# Side-chain swaps in a minibinder for Protocadherin Fat 4

The target was a cadherin domain of human Protocadherin Fat 4.

Target sequence: PPGDIFKSIVENIPIGTSVISVTAHDPDADINGQLSYTIIQQMPRGNHFTIDEVKGTIYTNAEIDREFANLFELTVKANDQAVPIETRRYALKNVTILVTDLNDNVPMF

Starting minibinder: GFFLLFIVEKDEKYKDVNADFAIESKFGNAYINIDFKVPATYTEEEIIKKAIELLKKVLKELAQ

Predicted complex (target, then binder):
């Protein structure tokens, strides 16, 4: 089992709360310079998290409830902004978020 | 070329960096994850440079 939980948040965390940021760097970025961030998959499925397309900051976007899920895995895509779209290069990073009880006597596992 | 994607977790003294390299070459593609710690004062630019430095060191070690 991997020890790659990147962030813990408490259930019922307010919507719009900053969780964690992903930063992408492309040394060949002279072509377009700025990278765009999207979440291409959330497991479990839903819209519980969103990402700032420019900054790469992940925010809560829906109510987080441990009875629904205690673990989320997000796939973040960072791409250049080349035109046409089909020439864009990209990379992916998986981000694992643990949901903890409001009573923080239950440590992360 | 390559892309570097990373996440930083910080406390008062350190930044813990989880960095992925997605490398494309004529010999094939490689995906390398490196975890490392830097002082909390490191900027994004310094983190990027450190990640690349560490990748070079790892590759040099493997070449021995």
């Amino acid at each position: 089992p991997p020890g790659d939980i990147f962030k813990s948040i408490v259930e019922n965390i307010p919507i719009g709360t900053s969780v964690i940021s992903v930063t992408a760097h492309d040394p060949d970025a002279d072509i377009n310079g700025q990278l765009s961030y999207t979440i291409i998959q959330q497991m479990p499925r839903g819209n519980h998290f969103t990402i700032d397309e420019v900054k790469g900051t992940i925010y809560t976007n829906a109510e987080i409830d441990r009875e629904f899920a205690n673990l989320f895995e997000l796939t973040v895509k960072a791409n250049d902004q080349a035109v046409p779209i089909e020439t864009r290069r990209y990379a992916l990073k998986n981000v694992t978020i643990l949901v903890t009880d409001l009573n923080d006597n239950v440590p992360m596992f | 070329g390559f892309f570097l994607l990373f996440i930083v977790e910080k406390d008062e003294k350190y930044k813990d960096v989880n960095a992925d390299f997605a490398i494309e070459s004529k010999f094939g593609n490689a995906y390398i994850n490196i975890d490392f710690k830097v002082p909390a004062t490191y900027t994004e630019e310094e983190i990027i440079k450190k990640a690349i430095e560490l990748l070079k060191k790892v590759l040099k070690e493997l070449a021995q």

All complexes were modeled, and the binding outcomes drawn from them are predictions rather than measurements.

## Gly1→Ser, Phe3→Ile, Leu5→Ala

With these swaps at the binder's N-terminus and first strand, predicted affinity rose over the starting design. Ser1, like glycine, only grazed the target. Ile3 kept phenylalanine's contacts with target Asp26, Arg89, Tyr90 and Ala91 and added Leu35, while Ala5 gave up leucine's packing around target Ala24 and Ala91. Smaller side chains may have seated the strand better, though no swap was tested alone. This variant became the reference, the design against which the next swaps were made and judged.

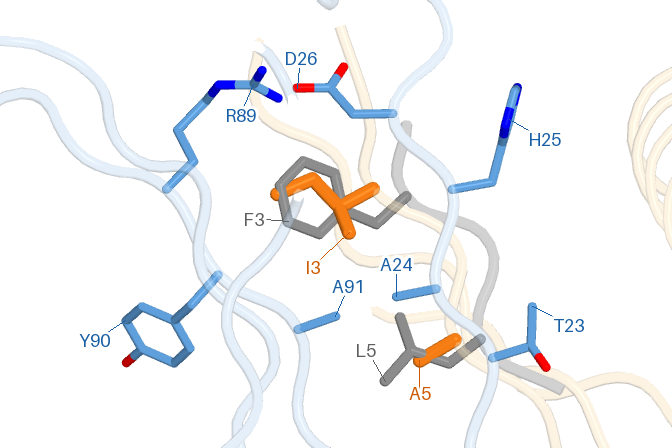
Phe3→Ile and Leu5→Ala near target Ala24, Asp26 and Arg89, with old side chains gray, new ones orange and target residues blue. Throughout, dashed lines are the polar contacts of just the one model drawn; some don't hold up in repeat predictions, and the text doesn't count them.

## Glu24→Arg

Arginine at this site in the binder's second strand left predicted binding about the same. Glu24 had rested against target Arg89, whereas Arg24 hydrogen-bonded to the backbone of target Tyr90. Tolerance of a reversed charge suggested that the glutamate contributed little. The reference stayed.

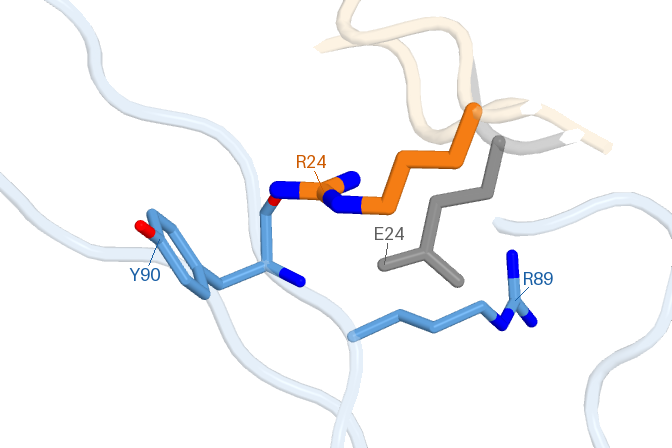
Glu24→Arg beside target Arg89 and Tyr90.

## Ala5→Arg, Phe6→Tyr, Asn18→Arg

This variant came out far behind in the prediction and had no reliable placement on the target. In the reference, binder Phe6 paired its backbone with target Thr23, Asn18 hydrogen-bonded to target Lys93, and Ala5 lay near that same lysine. Two arginines there could have brought crowding and charge repulsion.

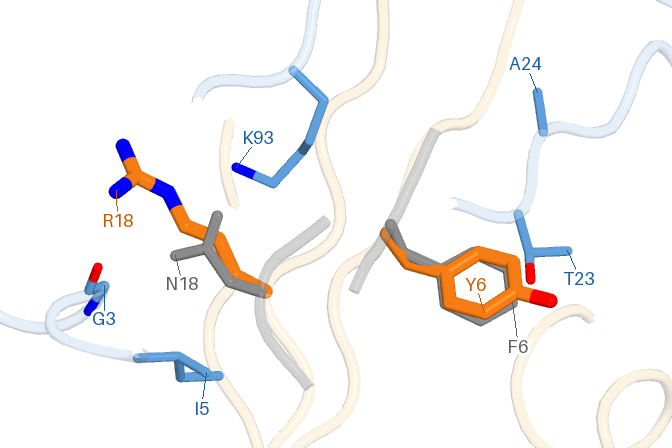
Phe6→Tyr and Asn18→Arg, laid onto the reference pose, near target Ile5, Thr23 and Lys93.

## Leu4→Ile, Glu9→Asp, Asp20→Glu

Predicted binding was weaker after these conservative swaps in the binder's first two strands. The pose moved: Leu4 had paired its backbone with target His25, but Ile4 packed against target Val22, Ala24 and Lys93. Glu20 preserved the salt bridge to target Lys93, and position 9 remained peripheral. The contacts did not single out a cause.

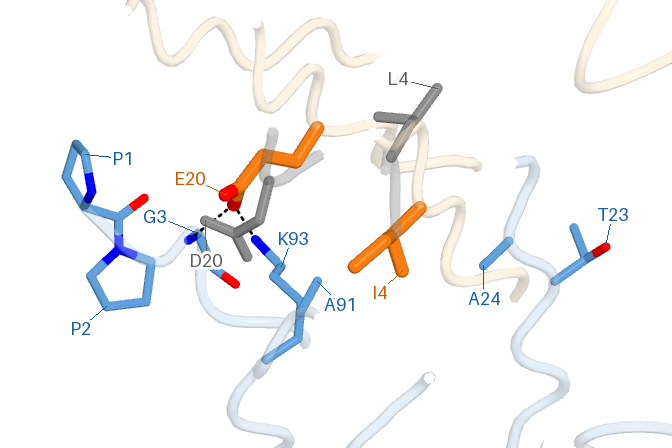
Leu4→Ile and Asp20→Glu near target Thr23, Ala24, Ala91 and Lys93.

## Ala5→Trp, Glu24→Tyr, Asp35→Ser

Spread over three binder strands, these swaps were predicted to impair binding greatly. Trp5 reached much further than alanine, touching target Val22, Tyr37, Val76 and Ala78 among others. However, the pose changed, and binder Ile3 lost target Arg89 and Tyr90. Tyr24 and Ser35 dropped their predecessors' contacts with target Arg89 and Pro2, respectively. The large ring may have displaced its neighbors.

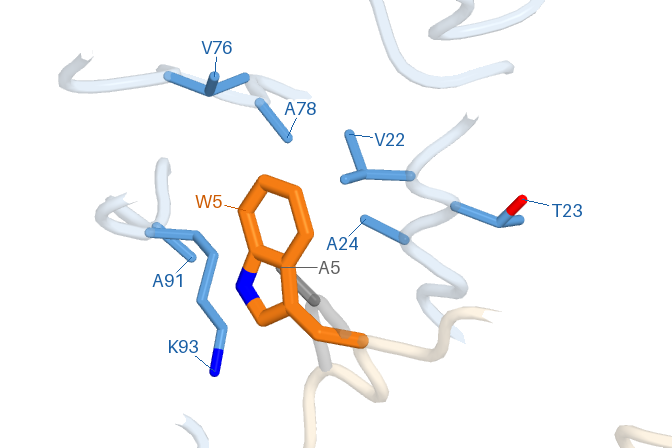
Ala5→Trp among target Val22, Ala24, Val76, Ala78 and Ala91.

## Val17→Ala, Asp35→Asn, Glu44→Arg

The combination was far inferior by the score, and its bound position was uncertain. Val17 had only brushed target Ile5, and Asp35 had touched target Pro2. Glu44, on the binder's helix, had hydrogen-bonded to target Thr23. Arginine cannot accept that bond as a carboxylate does, which was one possible cause.

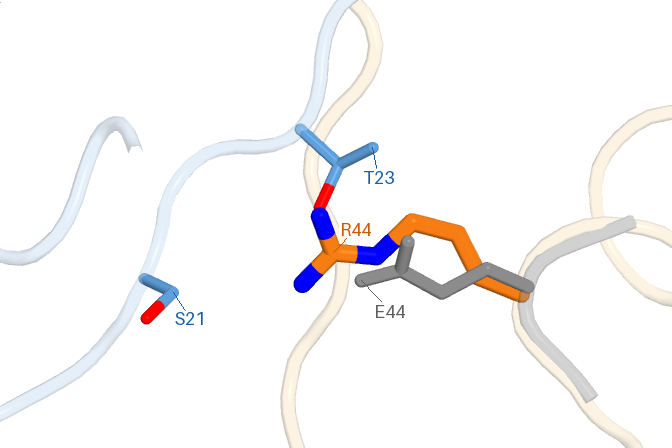
Glu44→Arg, laid onto the reference pose, beside target Ser21 and Thr23.

## Ile3→Trp, Leu4→Asp, Ala22→Leu

Predicted affinity fell sharply with these strand swaps, and no dependable complex emerged. Binder Ile3 and Ala22 had both lain against target Ala91, where larger groups may not have fitted. Leu4 had paired with the backbone of target His25, and aspartate is a poor strand former.

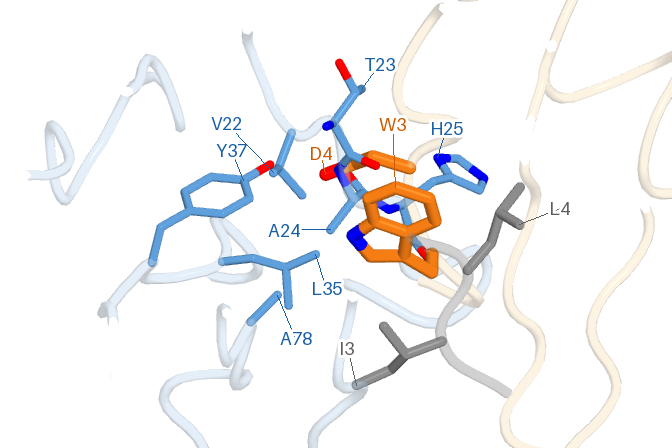
Ile3→Trp and Leu4→Asp, laid onto the reference pose, near target Ala24, His25 and Leu35.

## Ile7→Met

This single swap in the binder's first strand was predicted to impair binding. Met7 retained isoleucine's contacts with target Ile5, Ile20, Val22 and Lys93 and added Val95, so the contacts did not explain the loss. Methionine's greater flexibility and lower strand preference may have outweighed its reach.

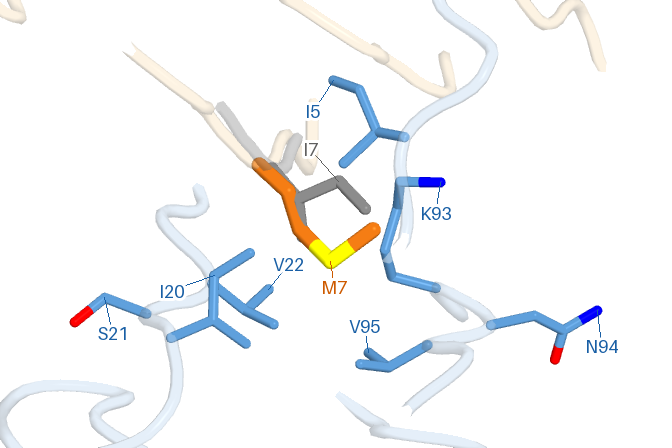
Ile7→Met among target Ile5, Ile20, Val22, Lys93 and Val95.

## Asn18→Val

With valine at this second-strand site, predicted binding was stronger. Asn18 had touched target Ile5 and hydrogen-bonded to target Lys93. Val18 gave up that bond and packed against target Gly3 and Ile5, a plausible fit for a nonpolar side chain that favors strands.

The pose also shifted, moving the binder's first strand by one residue. Binder Phe2 took over the site held by Ile3, Leu4 lay against target Val22, Ala24 and Ala91, and Phe6 occupied roughly the former site of Ile7. Binder residues 3, 5 and 7 now paired their backbones with target His25, Thr23 and Ser21. The gain could have come from this rearrangement as much as from valine's own contacts. This variant became the reference.

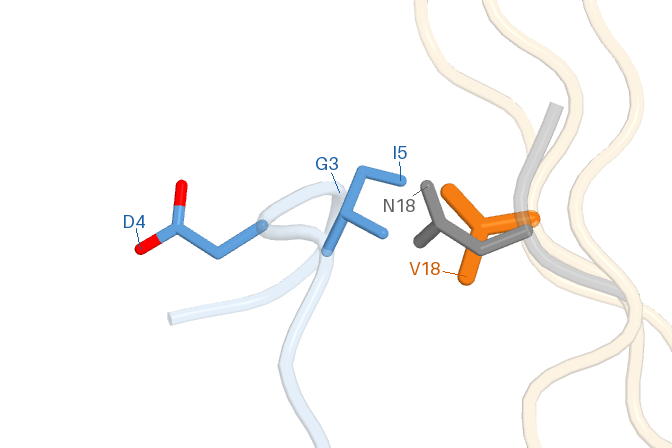
Asn18→Val, with the old binder laid onto the new pose, beside target Gly3, Asp4 and Ile5.

## Phe2→Tyr, Ala5→Leu, Lys57→Glu

These swaps put the variant far behind the reference in the prediction. Binder Phe2 had packed against target Asp26, Leu35, Arg89, Tyr90 and Ala91, but Tyr2 kept only Ala91, perhaps because its hydroxyl fitted poorly. Leu5 maintained the backbone bond to target Thr23 and added packing there. Helix position 57 made no lasting target contact with either charge.

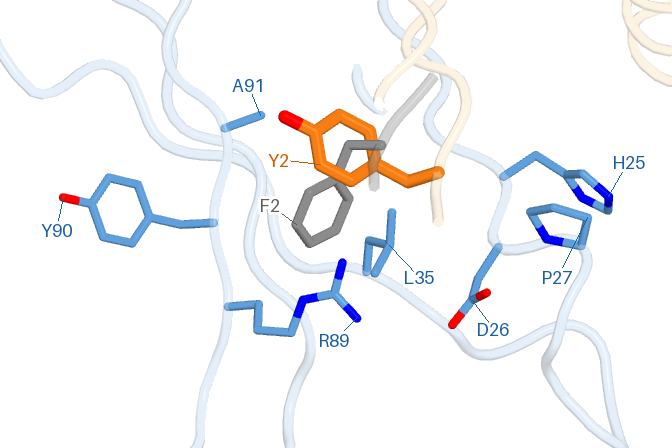
Phe2→Tyr near target Asp26, Leu35, Arg89, Tyr90 and Ala91.

## Ala5→Glu, Ile7→Leu, Asp35→Phe

Predicted binding was much weaker, and the model could not place this variant with confidence. Binder Ala5 and Ile7 had paired with target Thr23 and Ser21 through backbone atoms, which the swaps preserved, so those contacts offered little explanation. Phenylalanine could not, however, reproduce the side-chain hydrogen bond from binder Asp35 to the backbone of target Gly3.

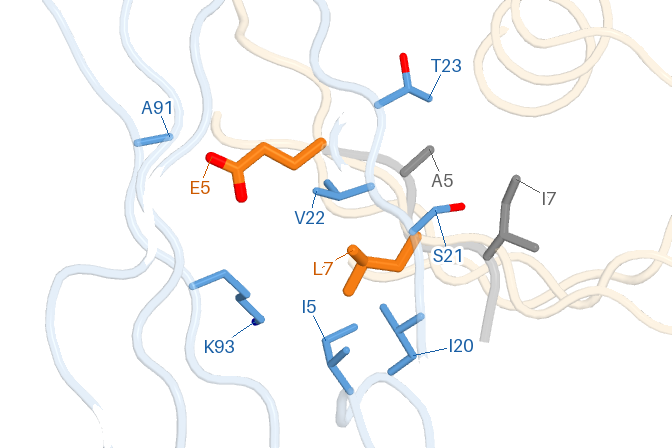
Ala5→Glu and Ile7→Leu, laid onto the reference pose, near target Ser21, Val22 and Thr23.

## Ser1→Asp, Phe2→Lys, Leu4→Ala

Changing these N-terminal binder residues caused a steep fall in predicted affinity and left the pose unresolved. Ser1 had touched target Pro27 and made backbone hydrogen bonds to target Asp28 and Arg89. Lys2 replaced an aromatic ring with a positive charge near that arginine, and Ala4 removed most of the side chain covering target Val22, Ala24 and Ala91. Lost nonpolar packing was a likely contributor.

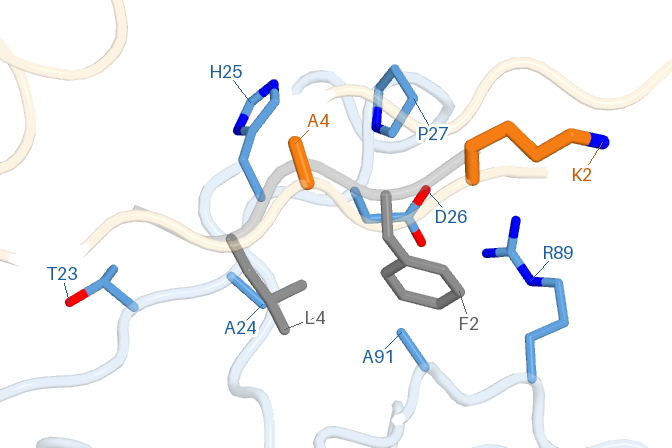
Phe2→Lys and Leu4→Ala near target Ala24, Asp26, Arg89 and Ala91.

## Ser1→Gly, Phe2→Leu, Val18→Arg

By the score, this variant was far inferior. Gly1 lost serine's backbone hydrogen bonds, possibly through added flexibility. Leu2 reached target Ala78 but let go of Leu35 and Ala91. Arg18 kept target Ile5 and exchanged valine's Gly3 contact for a hydrogen bond to the backbone of target Asp4, which did not rescue the combination.

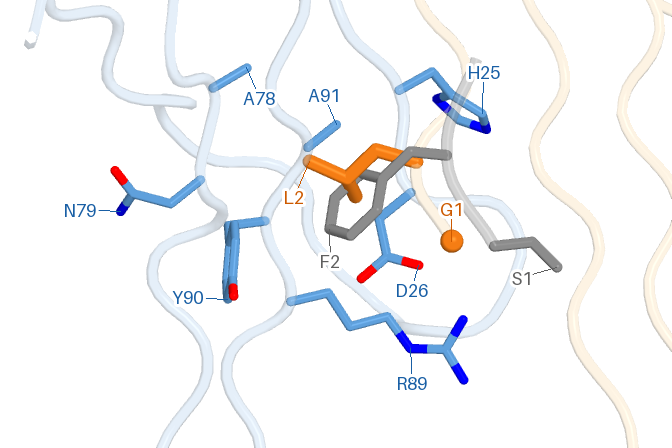
Phe2→Leu and Ser1→Gly near target Asp26, Ala78, Arg89 and Tyr90.

## Phe6→Ser, Ile7→Ser, Asp20→Trp

Together these strand swaps were predicted to impair binding severely. Binder Phe6 had covered target Ile5, Val22, Lys93 and Val95, whereas Ser6 merely skimmed target Ser21. Ser7 touched target Ile20 but lacked isoleucine's backbone bond to Ser21. Trp20 packed against target Gly3 and Lys93 without aspartate's salt bridge. The binder shifted, plausibly because nonpolar and charged anchors were removed together.

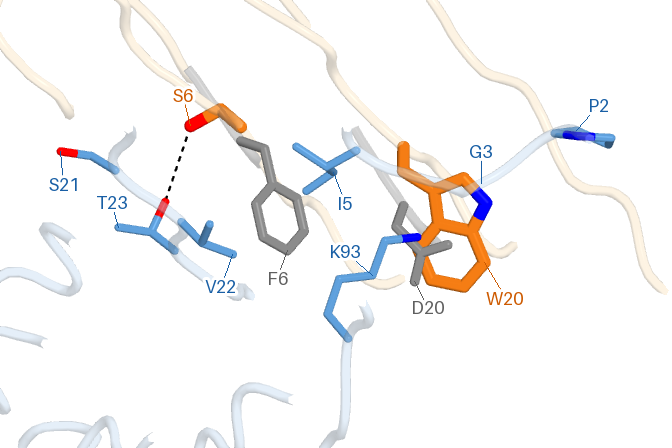
Phe6→Ser and Asp20→Trp near target Gly3, Ile5, Val22 and Lys93.

## Phe2→Arg, Phe6→Thr, Asp35→Ser

Here predicted affinity fell far below that of the reference. Binder Arg2 hydrogen-bonded to the backbone of target Tyr90, but lost most of the ring's packing and brought like charge close to target Arg89. Thr6 kept target Ile5 and Val22 without reaching Lys93 or Val95, and Ser35 lost the bond to target Gly3. Any of these could have contributed.

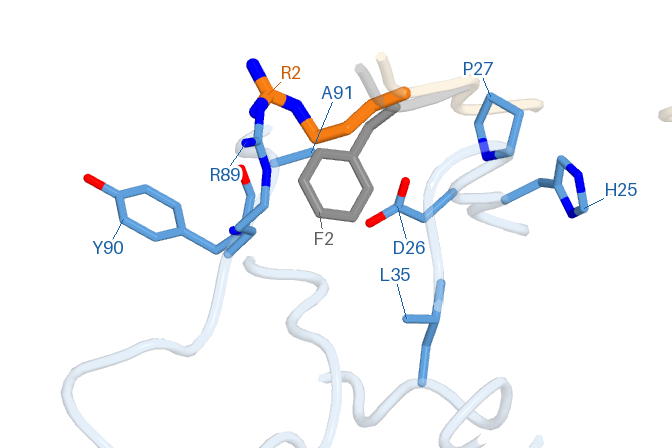
Phe2→Arg near target Asp26, Arg89, Tyr90 and Ala91.

## Phe2→Leu

On its own, this first-strand swap gave weaker predicted binding. Binder Leu2 held on to target Asp26 and Ala91 but lost Leu35, Arg89 and Tyr90. Being nonpolar was apparently insufficient, and the site seemed to suit phenylalanine's broad, flat ring. The reference stayed.

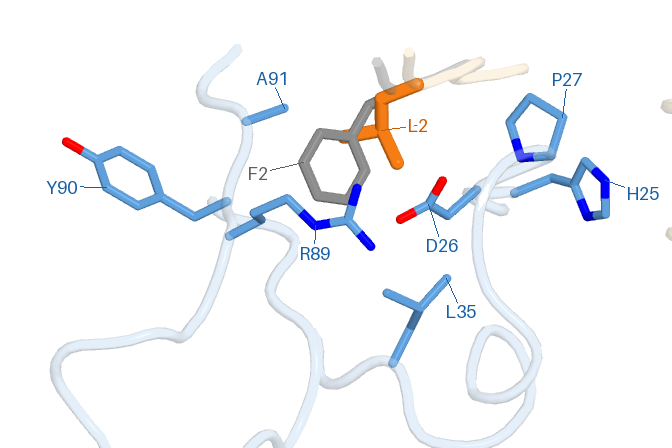
Phe2→Leu near target Asp26, Leu35, Arg89, Tyr90 and Ala91.

## The resulting design

The best design carried Gly1→Ser, Phe3→Ile, Leu5→Ala and Asn18→Val. Its predicted binding was far stronger than that of the starting design, and its interface was modeled with confidence.

Final sequence: SFILAFIVEKDEKYKDVVADFAIESKFGNAYINIDFKVPATYTEEEIIKKAIELLKKVLKELAQ

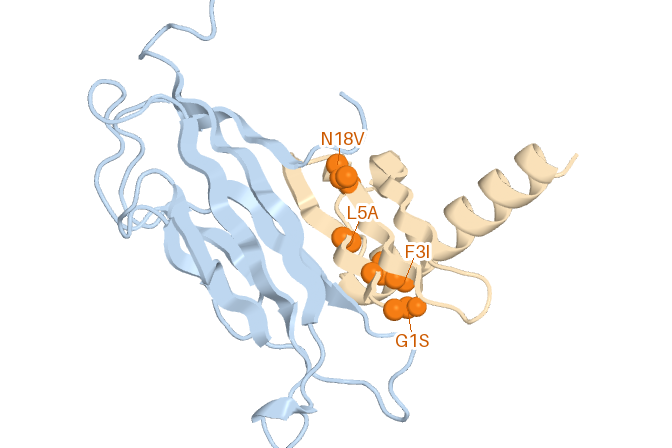
The final complex, with the target pale blue, the binder pale orange and side chains that differ from the start as orange spheres.

## What the predictions favored

The predictions favored a binder strand paired with target Ser21, Thr23 and His25 through the backbones of residues 7, 5 and 3, with nonpolar side chains in between. Phe2 filled the site around target Leu35, Arg89 and Tyr90, Leu4 covered target Val22, Ala24 and Ala91, and Phe6 covered target Ile5, Val22 and Val95. Single swaps supported phenylalanine over leucine at position 2 and valine over asparagine at position 18, beside target Ile5.

Acidic binder residues supplied polar contacts around this core: Glu9 with target Lys7, Asp20 with Lys93, Asp35 with Gly3 and Glu44 with Thr23. None was tested alone.

Variants with charge at position 2, anything larger than alanine at 5, small polar residues at 6 or no aspartate at 35 all fared poorly in the predictions, though always alongside other swaps. Extra contacts did not guarantee a gain, and because one swap could shift the strand, the side chain a position needed depended on the pose it ended up in.